# Designing a minibinder for FlgB

The target is the flagellar basal body rod protein FlgB from Betaproteobacteria.

Target sequence: MIEKTEAVTTQMLKLALDAASLNHEAIANNIANVNTPGYAPVRVNFDEQLAGLRETLEQGGRVKADMLAGIQPVFEREATPVDIESDRTAALDMETAKLAQNTVHYEALLKVAGMRMSMVNSAINEGKR

Starting binder sequence: DEKDDDDEDIRKPIQIVQEIMKLIRALPKDSKDPKERKKDFQKLIKAFYSLDPDDQEKVMEIFLLIIIEENIMSD

The predicted pose of the binder on its target:
């Protein structure tokens, strides 16, 4: 319904999950194609509005819901392939490290989702249980 | 325990985020026992729940932004 329209951190959690999910897909594609000639890696990107959020928080401000409305992670392909063999080895090592970190990020976000639901339930429920 | 008279950690929101991120960044390379990892996270979760609601929201905003930014590492 409309009970969540002001929950900035809930919207940020959804954005973070979307970004992590797209990043996983990008990383998996990059790993699967590390030896494909002419392949250009893919990345998850945001527009400059994300930098505005960071600046706001660094200055002690708070995130507002309208700041989030224009931010969407997008799947983008880099313009330049990685074709030199030594660069492919380094790229594979980097992508593998990113995959491991991405998995940890996703697991952490799921824990945050559970904590968020517990906080909401405690604030709203009748306190009977 | 000579630092403070208080037994509980009195942490500011930014410190909790920094500690959480330290643990998260170490996980892929860390061979630490899963039980020790669980204890480390449980301490931080307790510290988080000890914060005022406003500070809990600050922790969430900062933490979530850092996670978002780390998934796009586009330098």
């Amino acid at each position: 319904m409309i009970e969540k329209t002001e929950a900035v951190t809930t919207q940020m959690l959804k954005l973070a999950l979307d970004a992590a999910s797209l990043n996983h897909e990008a990383i998996a594609n990059n790993i699967a194609n590390v030896n494909t000639p002419g392949y250009a890696p893919v990345r998850v990107n945001f527009d400059e509005q994300l930098a505005g959020l960071r600046e706001t928080l660094e200055q002690g401000g708070r995130v507002k819901a309208d700041m989030l409305a224009g931010i969407q992670p997008v799947f983008e392909r880099e313009a330049t392939p990685v074709d030199i063999e030594s660069d492919r080895t380094a790229a594979l090592d980097m992508e593998t490290a990113k995959l491991a970190q991405n998995t940890v990020h996703y697991e952490a976000l799921l824990k945050v989702a559970g904590m968020r639901m517990s906080m909401v339930n405690s604030a709203i429920n009748e306190g009977k249980r | 325990d000579e630092k403070d008279d208080d037994d509980e950690d009195i942490r500011k929101p930014i410190q909790i985020v920094q500690e959480i991120m330290k643990l998260i960044r170490a996980l892929p390379k860390d061979s630490k026992d899963p039980k020790e990892r669980k204890k480390d996270f449980q301490k931080l979760i307790k510290a988080f729940y000890s914060l005022d609601p406003d500070d809990q929201e600050k922790v969430m905003e900062i933490f979530l932004l850092i996670i978002i930014e780390e998934n796009i590492m586009s330098d």

All structures and binding outcomes here are computed, not measured.

## Binder helices 1 and 3

Problem: Does changing the starting binder's I to W at position 24 and L to Y at 27 reduce its hold?

Solution: Yes, the predicted hold is greatly reduced. Binder I24 touches target V104 and forms a backbone hydrogen bond to Q101; W24 instead meets H105, A108 and L109. Binder Y27 keeps V104, but P28 loses target A100 and Q101, suggesting the rings displace helix 1.

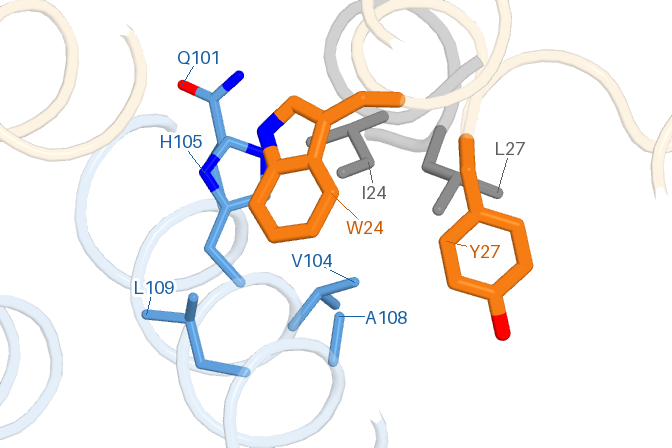
I to W at 24 and L to Y at 27 near target Q101, V104 and H105, with old side chains gray, new ones orange and target residues blue. Dashes in these pictures mark polar contacts in a single prediction; a bond that most other predictions lack is treated as absent in the text.

Problem: E to W at position 57, L to W at 65 and I to F at 67: gain, loss, or wash?

Solution: A large predicted loss. Originally, binder E57 pairs with target R116, L65 nestles among L50, L53 and L57, and I67 meets H105 and L109. The rings may overcrowd these sites, but no reliable complex emerges to confirm it.

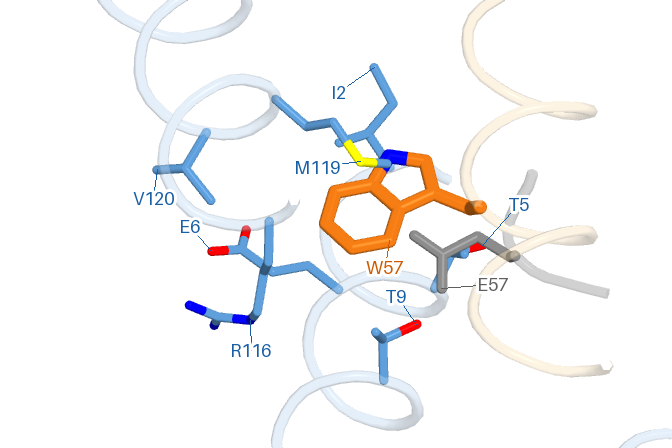
E to W at 57 near target T9 and R116.

Problem: What's the verdict on Q to L at position 56, E to L at 61 and F to M at 63?

Solution: Unfavorable, with much weaker predicted binding and uncertain placement. Binder Q56 only grazes target M119, and F63 rests on V112. Leucine cannot reproduce binder E61's hydrogen bond to the target V63 backbone, which may contribute.

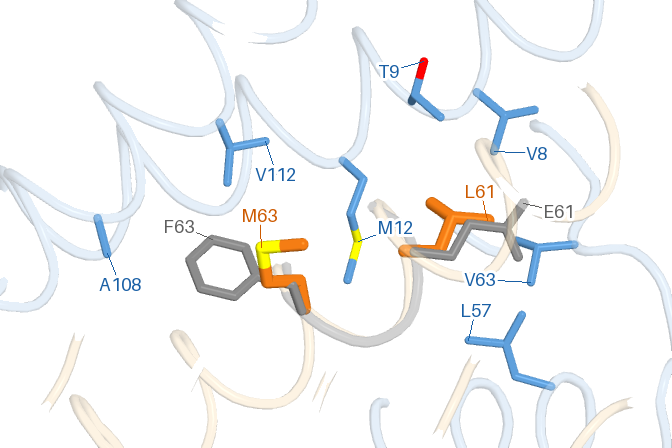
E to L at 61 and F to M at 63 near target M12, V63 and V112.

Problem: What's the likely effect of E to D at position 69 and E to I at 70?

Solution: Likely a large loss in predicted binding. The shorter binder D69 keeps the salt bridge to target R54 but loses packing on L50 and R54. Binder I70 still touches target H105 without E70's hydrogen bond. Reach and polarity may both matter.

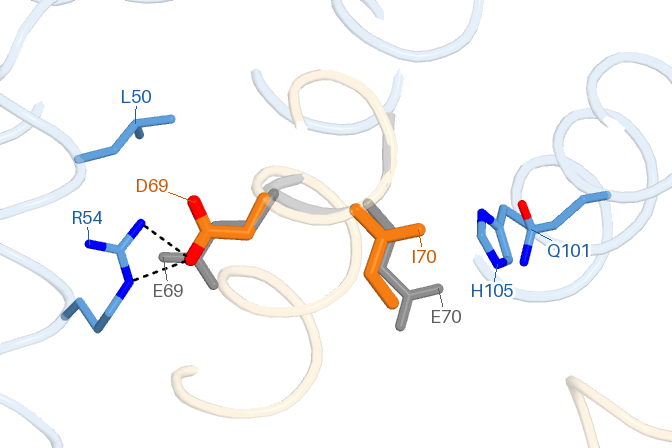
E to D at 69 and E to I at 70 near target L50, R54 and H105.

Problem: Would R to F at position 25 and F to S at 63 disrupt binding?

Solution: Yes, predicted binding is severely disrupted, leaving no trustworthy pose. Binder R25 hardly reaches target Q101, whereas F63 covers V112, a hydrophobic surface that small, polar serine probably suits poorly.

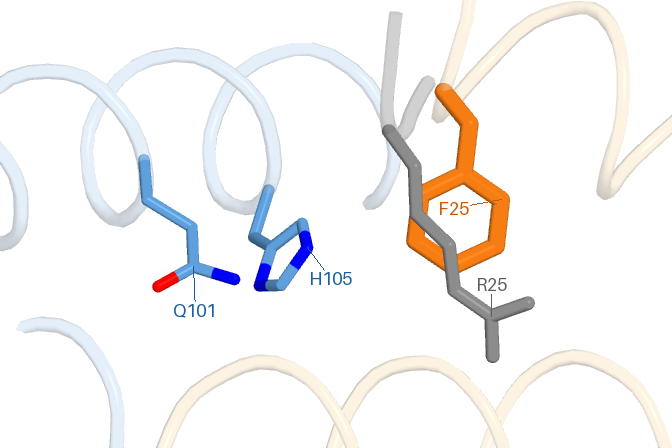
R to F at 25 near target Q101 and H105.

Problem: Do L to I at position 64, L to D at 65 and I to Q at 72 improve binding?

Solution: No, predicted binding is far worse, and the pose is unresolved. The original binder residues lie against hydrophobic target side chains: L64 on M12 and L13, L65 among leucines, I72 on F46. Burying aspartate's charge at 65 is plausibly costly.

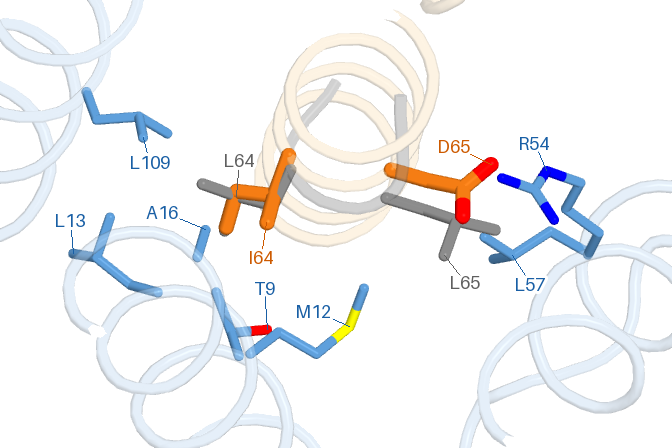
L to I at 64 and L to D at 65 near target M12, L13 and L57.

Problem: Do E to R at position 61, F to L at 63 and L to M at 65 loosen the hold?

Solution: Yes, the modelled hold weakens sharply. Binder R61 loses E61's bonds to target R62 and V63, and L63 only brushes V112. Binder M65 retains L65's partners and adds target M12, making the other changes likelier causes.

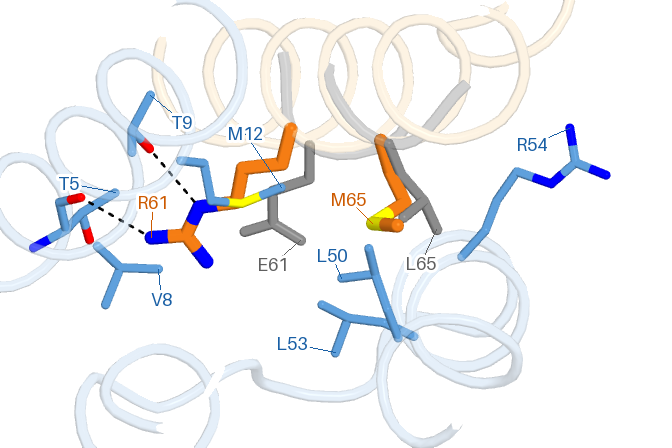
E to R at 61 and L to M at 65 near target V8, M12 and L53.

Problem: I to L at position 24 and F to L at 63: gain, loss, or wash?

Solution: A large computed loss. Binder residue 24 moves from target Q101 and V104 to A108, while residue 63 loses V112. Shape seems to matter even among hydrophobic side chains.

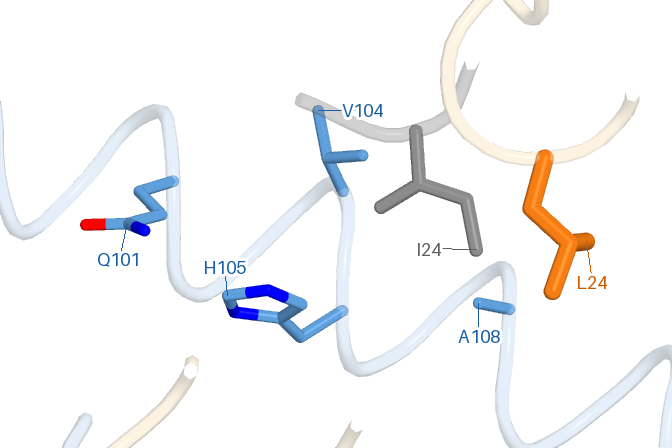
I to L at 24 near target Q101, V104 and A108.

## Around target T9, M12 and M115

Problem: What's the verdict on F to Y at position 48 and E to L at 57?

Solution: Neutral, with predicted binding about unchanged. Binder Y48 keeps F48's contact with target M115. Binder L57 trades a hydrogen bond to target T9 and a salt bridge to R116 for packing on T5 and R62, so those bonds appear replaceable. The starting design remains the current lead.

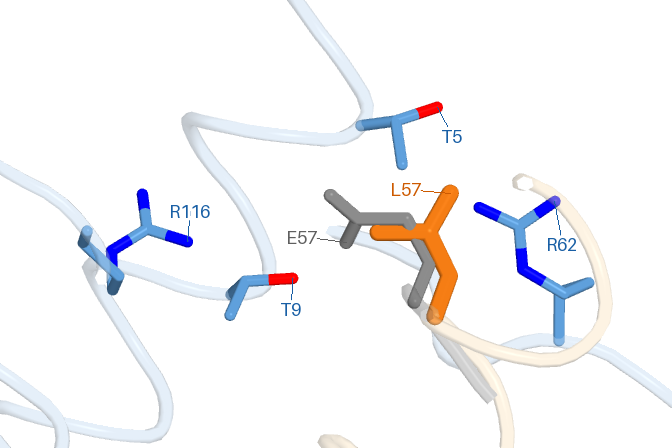
E to L at 57 near target T5, T9, R62 and R116.

Problem: What's the likely effect of M to L at position 60 and E to Q at 61?

Solution: Likely a gain in predicted binding. Binder L60 keeps target T9 but releases V112. Binder Q61 gives up the salt bridge to target R62, keeps the V63 backbone bond and adds a hydrogen bond to T9. A neutral amide may suit the hydrophobic surroundings of target M12 and L57 better than a charge, though neither change is tested alone. Both are carried into the current lead.

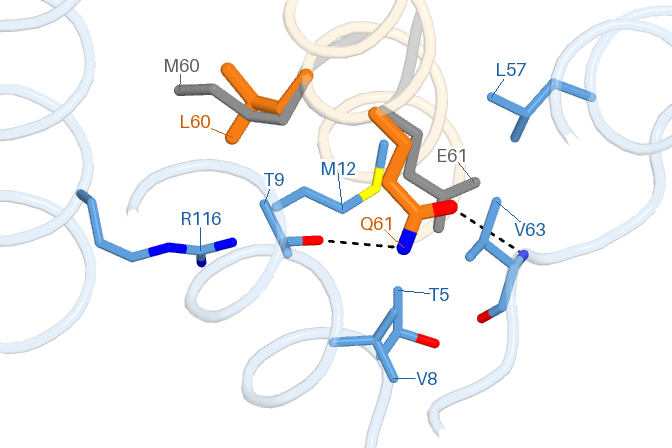
E to Q at 61 and M to L at 60 near target T9, M12 and V63.

Problem: Would E to Q at position 57, L to F at 60 and L to M at 64 disrupt binding?

Solution: Yes, predicted binding falls below the current lead's. Binder Q57 loses the salt bridge to target R116, F60 spreads onto V112, M115, R116 and M119, and M64 adds T9. Meanwhile, binder Q61 loses its bond to target V63. Extra contacts need not mean a better fit.

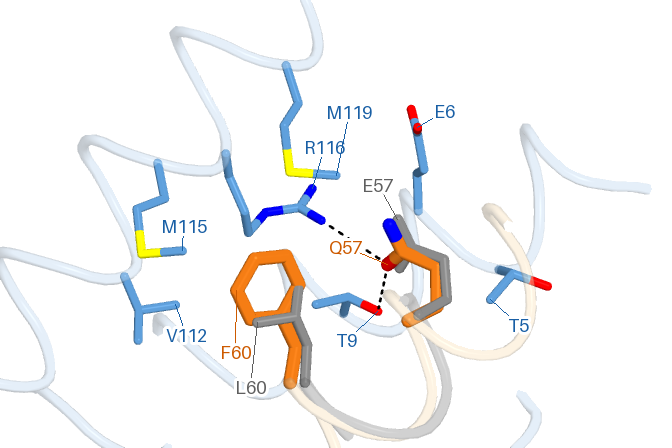
E to Q at 57 and L to F at 60 near target T9, M115 and R116.

Problem: Do K to M at position 58 and L to V at 64 improve binding?

Solution: No, computed binding is worse. Binder residue 58 scarcely meets the target in either form. Binder V64 still touches target M12 and L13, but its shorter, branched side chain may fill the space less well.

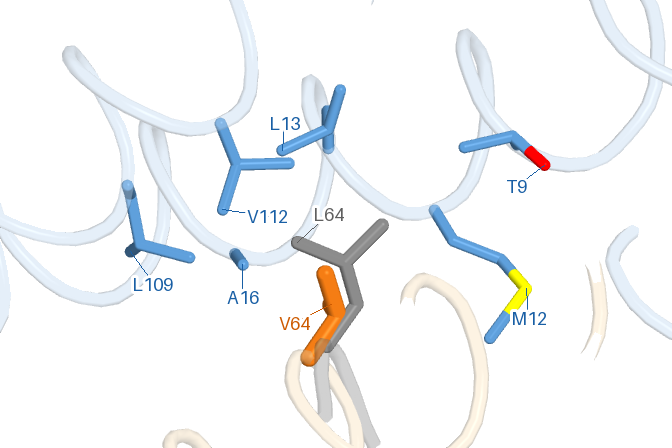
L to V at 64 near target M12 and L13.

## Around target R54, V104 and H105

Problem: Do L to F at position 27, Q to M at 56 and E to I at 69 reduce the hold?

Solution: Yes, the predicted hold is much weaker. Binder residues 27 and 56 keep target V104 and M119, respectively. Uncharged binder I69 forfeits the salt bridge to target R54, a plausible cost, and P28 slips off A100 and Q101.

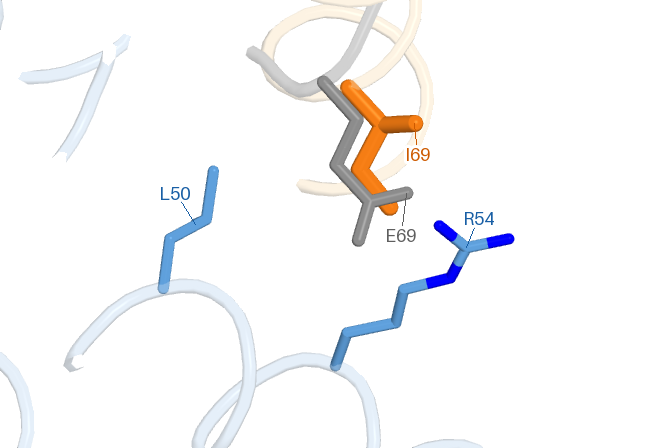
E to I at 69 near target L50 and R54.

Problem: L to T at position 60, L to I at 64 and E to T at 70: gain, loss, or wash?

Solution: A predicted loss. Binder T60 keeps target T9, and I64 keeps M12 and L13. Binder T70 touches target H105 but loses the hydrogen bond, perhaps because threonine is too short.

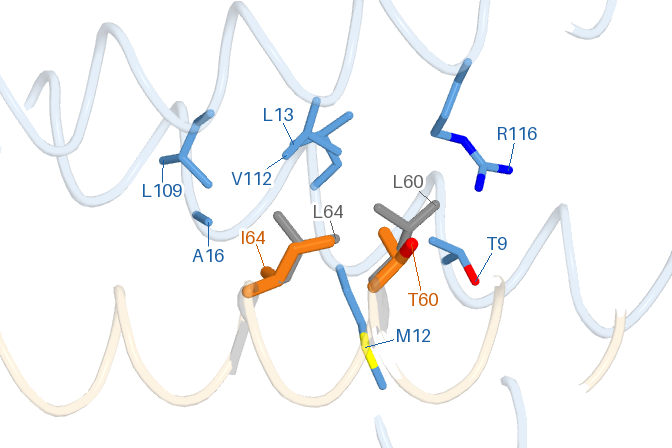
L to I at 64 and L to T at 60 near target T9, M12 and L13.

Problem: What's the verdict on L to M at position 27, P to E at 28 and Q to M at 56?

Solution: Favorable: predicted binding improves. Binder M27 keeps target V104, and M56 keeps M119. Binder E28 leaves target A100 but hydrogen-bonds to H105, which proline's side chain cannot do. Binder F41 also gains target V104, E107 and A108, suggesting that the helices settle differently. Credit cannot be divided, and all three changes join the current lead.

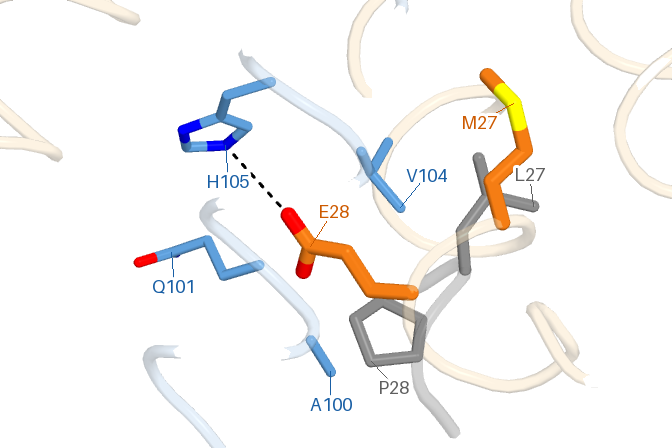
P to E at 28 and L to M at 27 near target V104 and H105.

Problem: What's the likely effect of M to F at position 27, F to L at 63 and I to L at 72?

Solution: Likely a steep loss in predicted binding. Binder residues 24, 27 and 41 all leave target V104, so the new ring may unseat this patch. Binder residue 63 remains marginal, while residue 72 keeps target V44 and F46 and swaps N45 for N23.

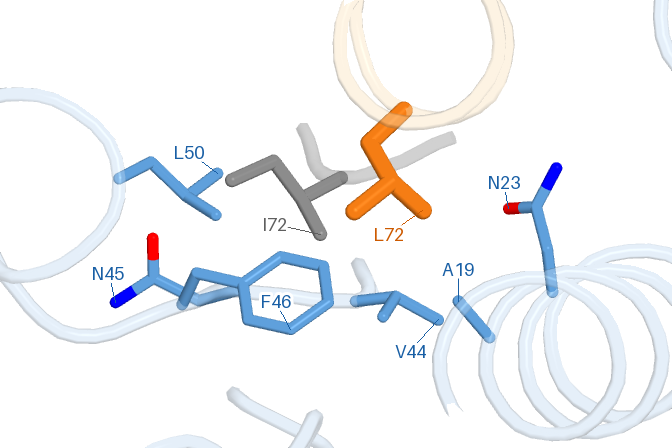
I to L at 72 near target N23, V44 and F46.

Problem: Would E to K at position 28, E to Q at 69 and E to D at 70 disrupt binding?

Solution: Yes, modelled binding is badly disrupted. Binder K28 loses steady contact with the target, and the shorter D70 only skims H105, so both glutamates' hydrogen bonds to that histidine vanish. Binder Q69 replaces the salt bridge to target R54 with a probably weaker hydrogen bond.

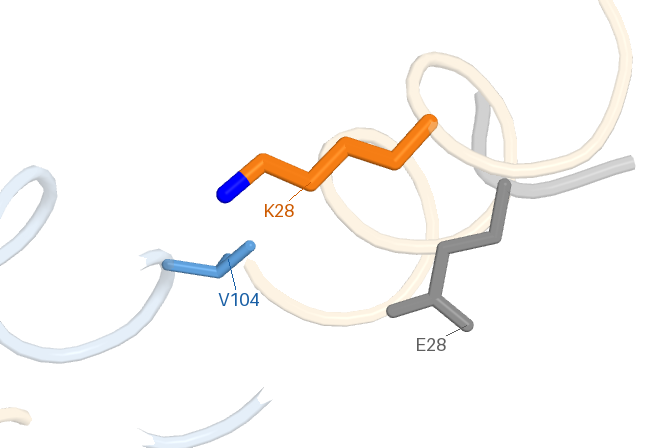
E to K at 28 near target V104, with the old binder overlaid on the new pose.

## What FlgB wants from a binder

The best design overall carries M27, E28, M56, L60 and Q61, and is predicted to bind better than the start.

Its sequence: DEKDDDDEDIRKPIQIVQEIMKLIRAMEKDSKDPKERKKDFQKLIKAFYSLDPDDMEKVLQIFLLIIIEENIMSD

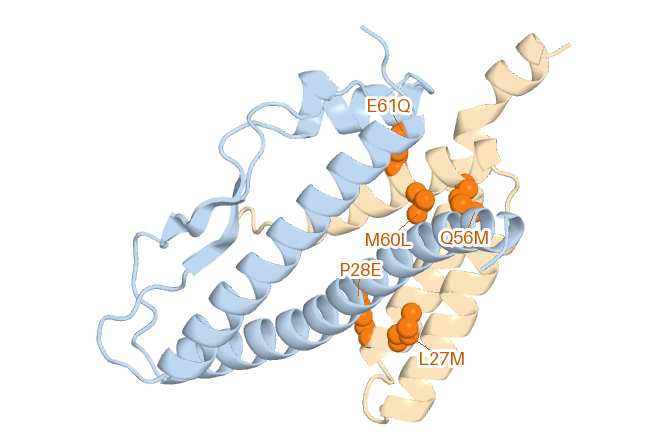
The whole final complex, with the target pale blue, the binder pale orange and changed side chains as orange spheres.

The predictions favor aliphatic side chains along binder helix 3: L60 on target T9, L64 on M12 and L13, L65 on L53 and L57, I67 on L109, and I68 on L15 and F46. Binder I24, M27 and F41 cover target V104, while F48, Y49 and M56 lie along M115 and M119.

They also favor polar groups with enough reach: binder Q61 for target T9, E69 for R54, and E28 and E70 for H105. Binder N71, never varied, hydrogen-bonds to target N23, N102 and H105. Positions 48 and 57 appear more tolerant.

The predictions argue against rings at binder positions 24 and 27, a charge at 65, shortening or neutralizing E69 and E70, and replacing L64 or F63, although F63's slight target contact in the best design does not explain this. Because every variant combines changes, these preferences for individual positions remain inferences.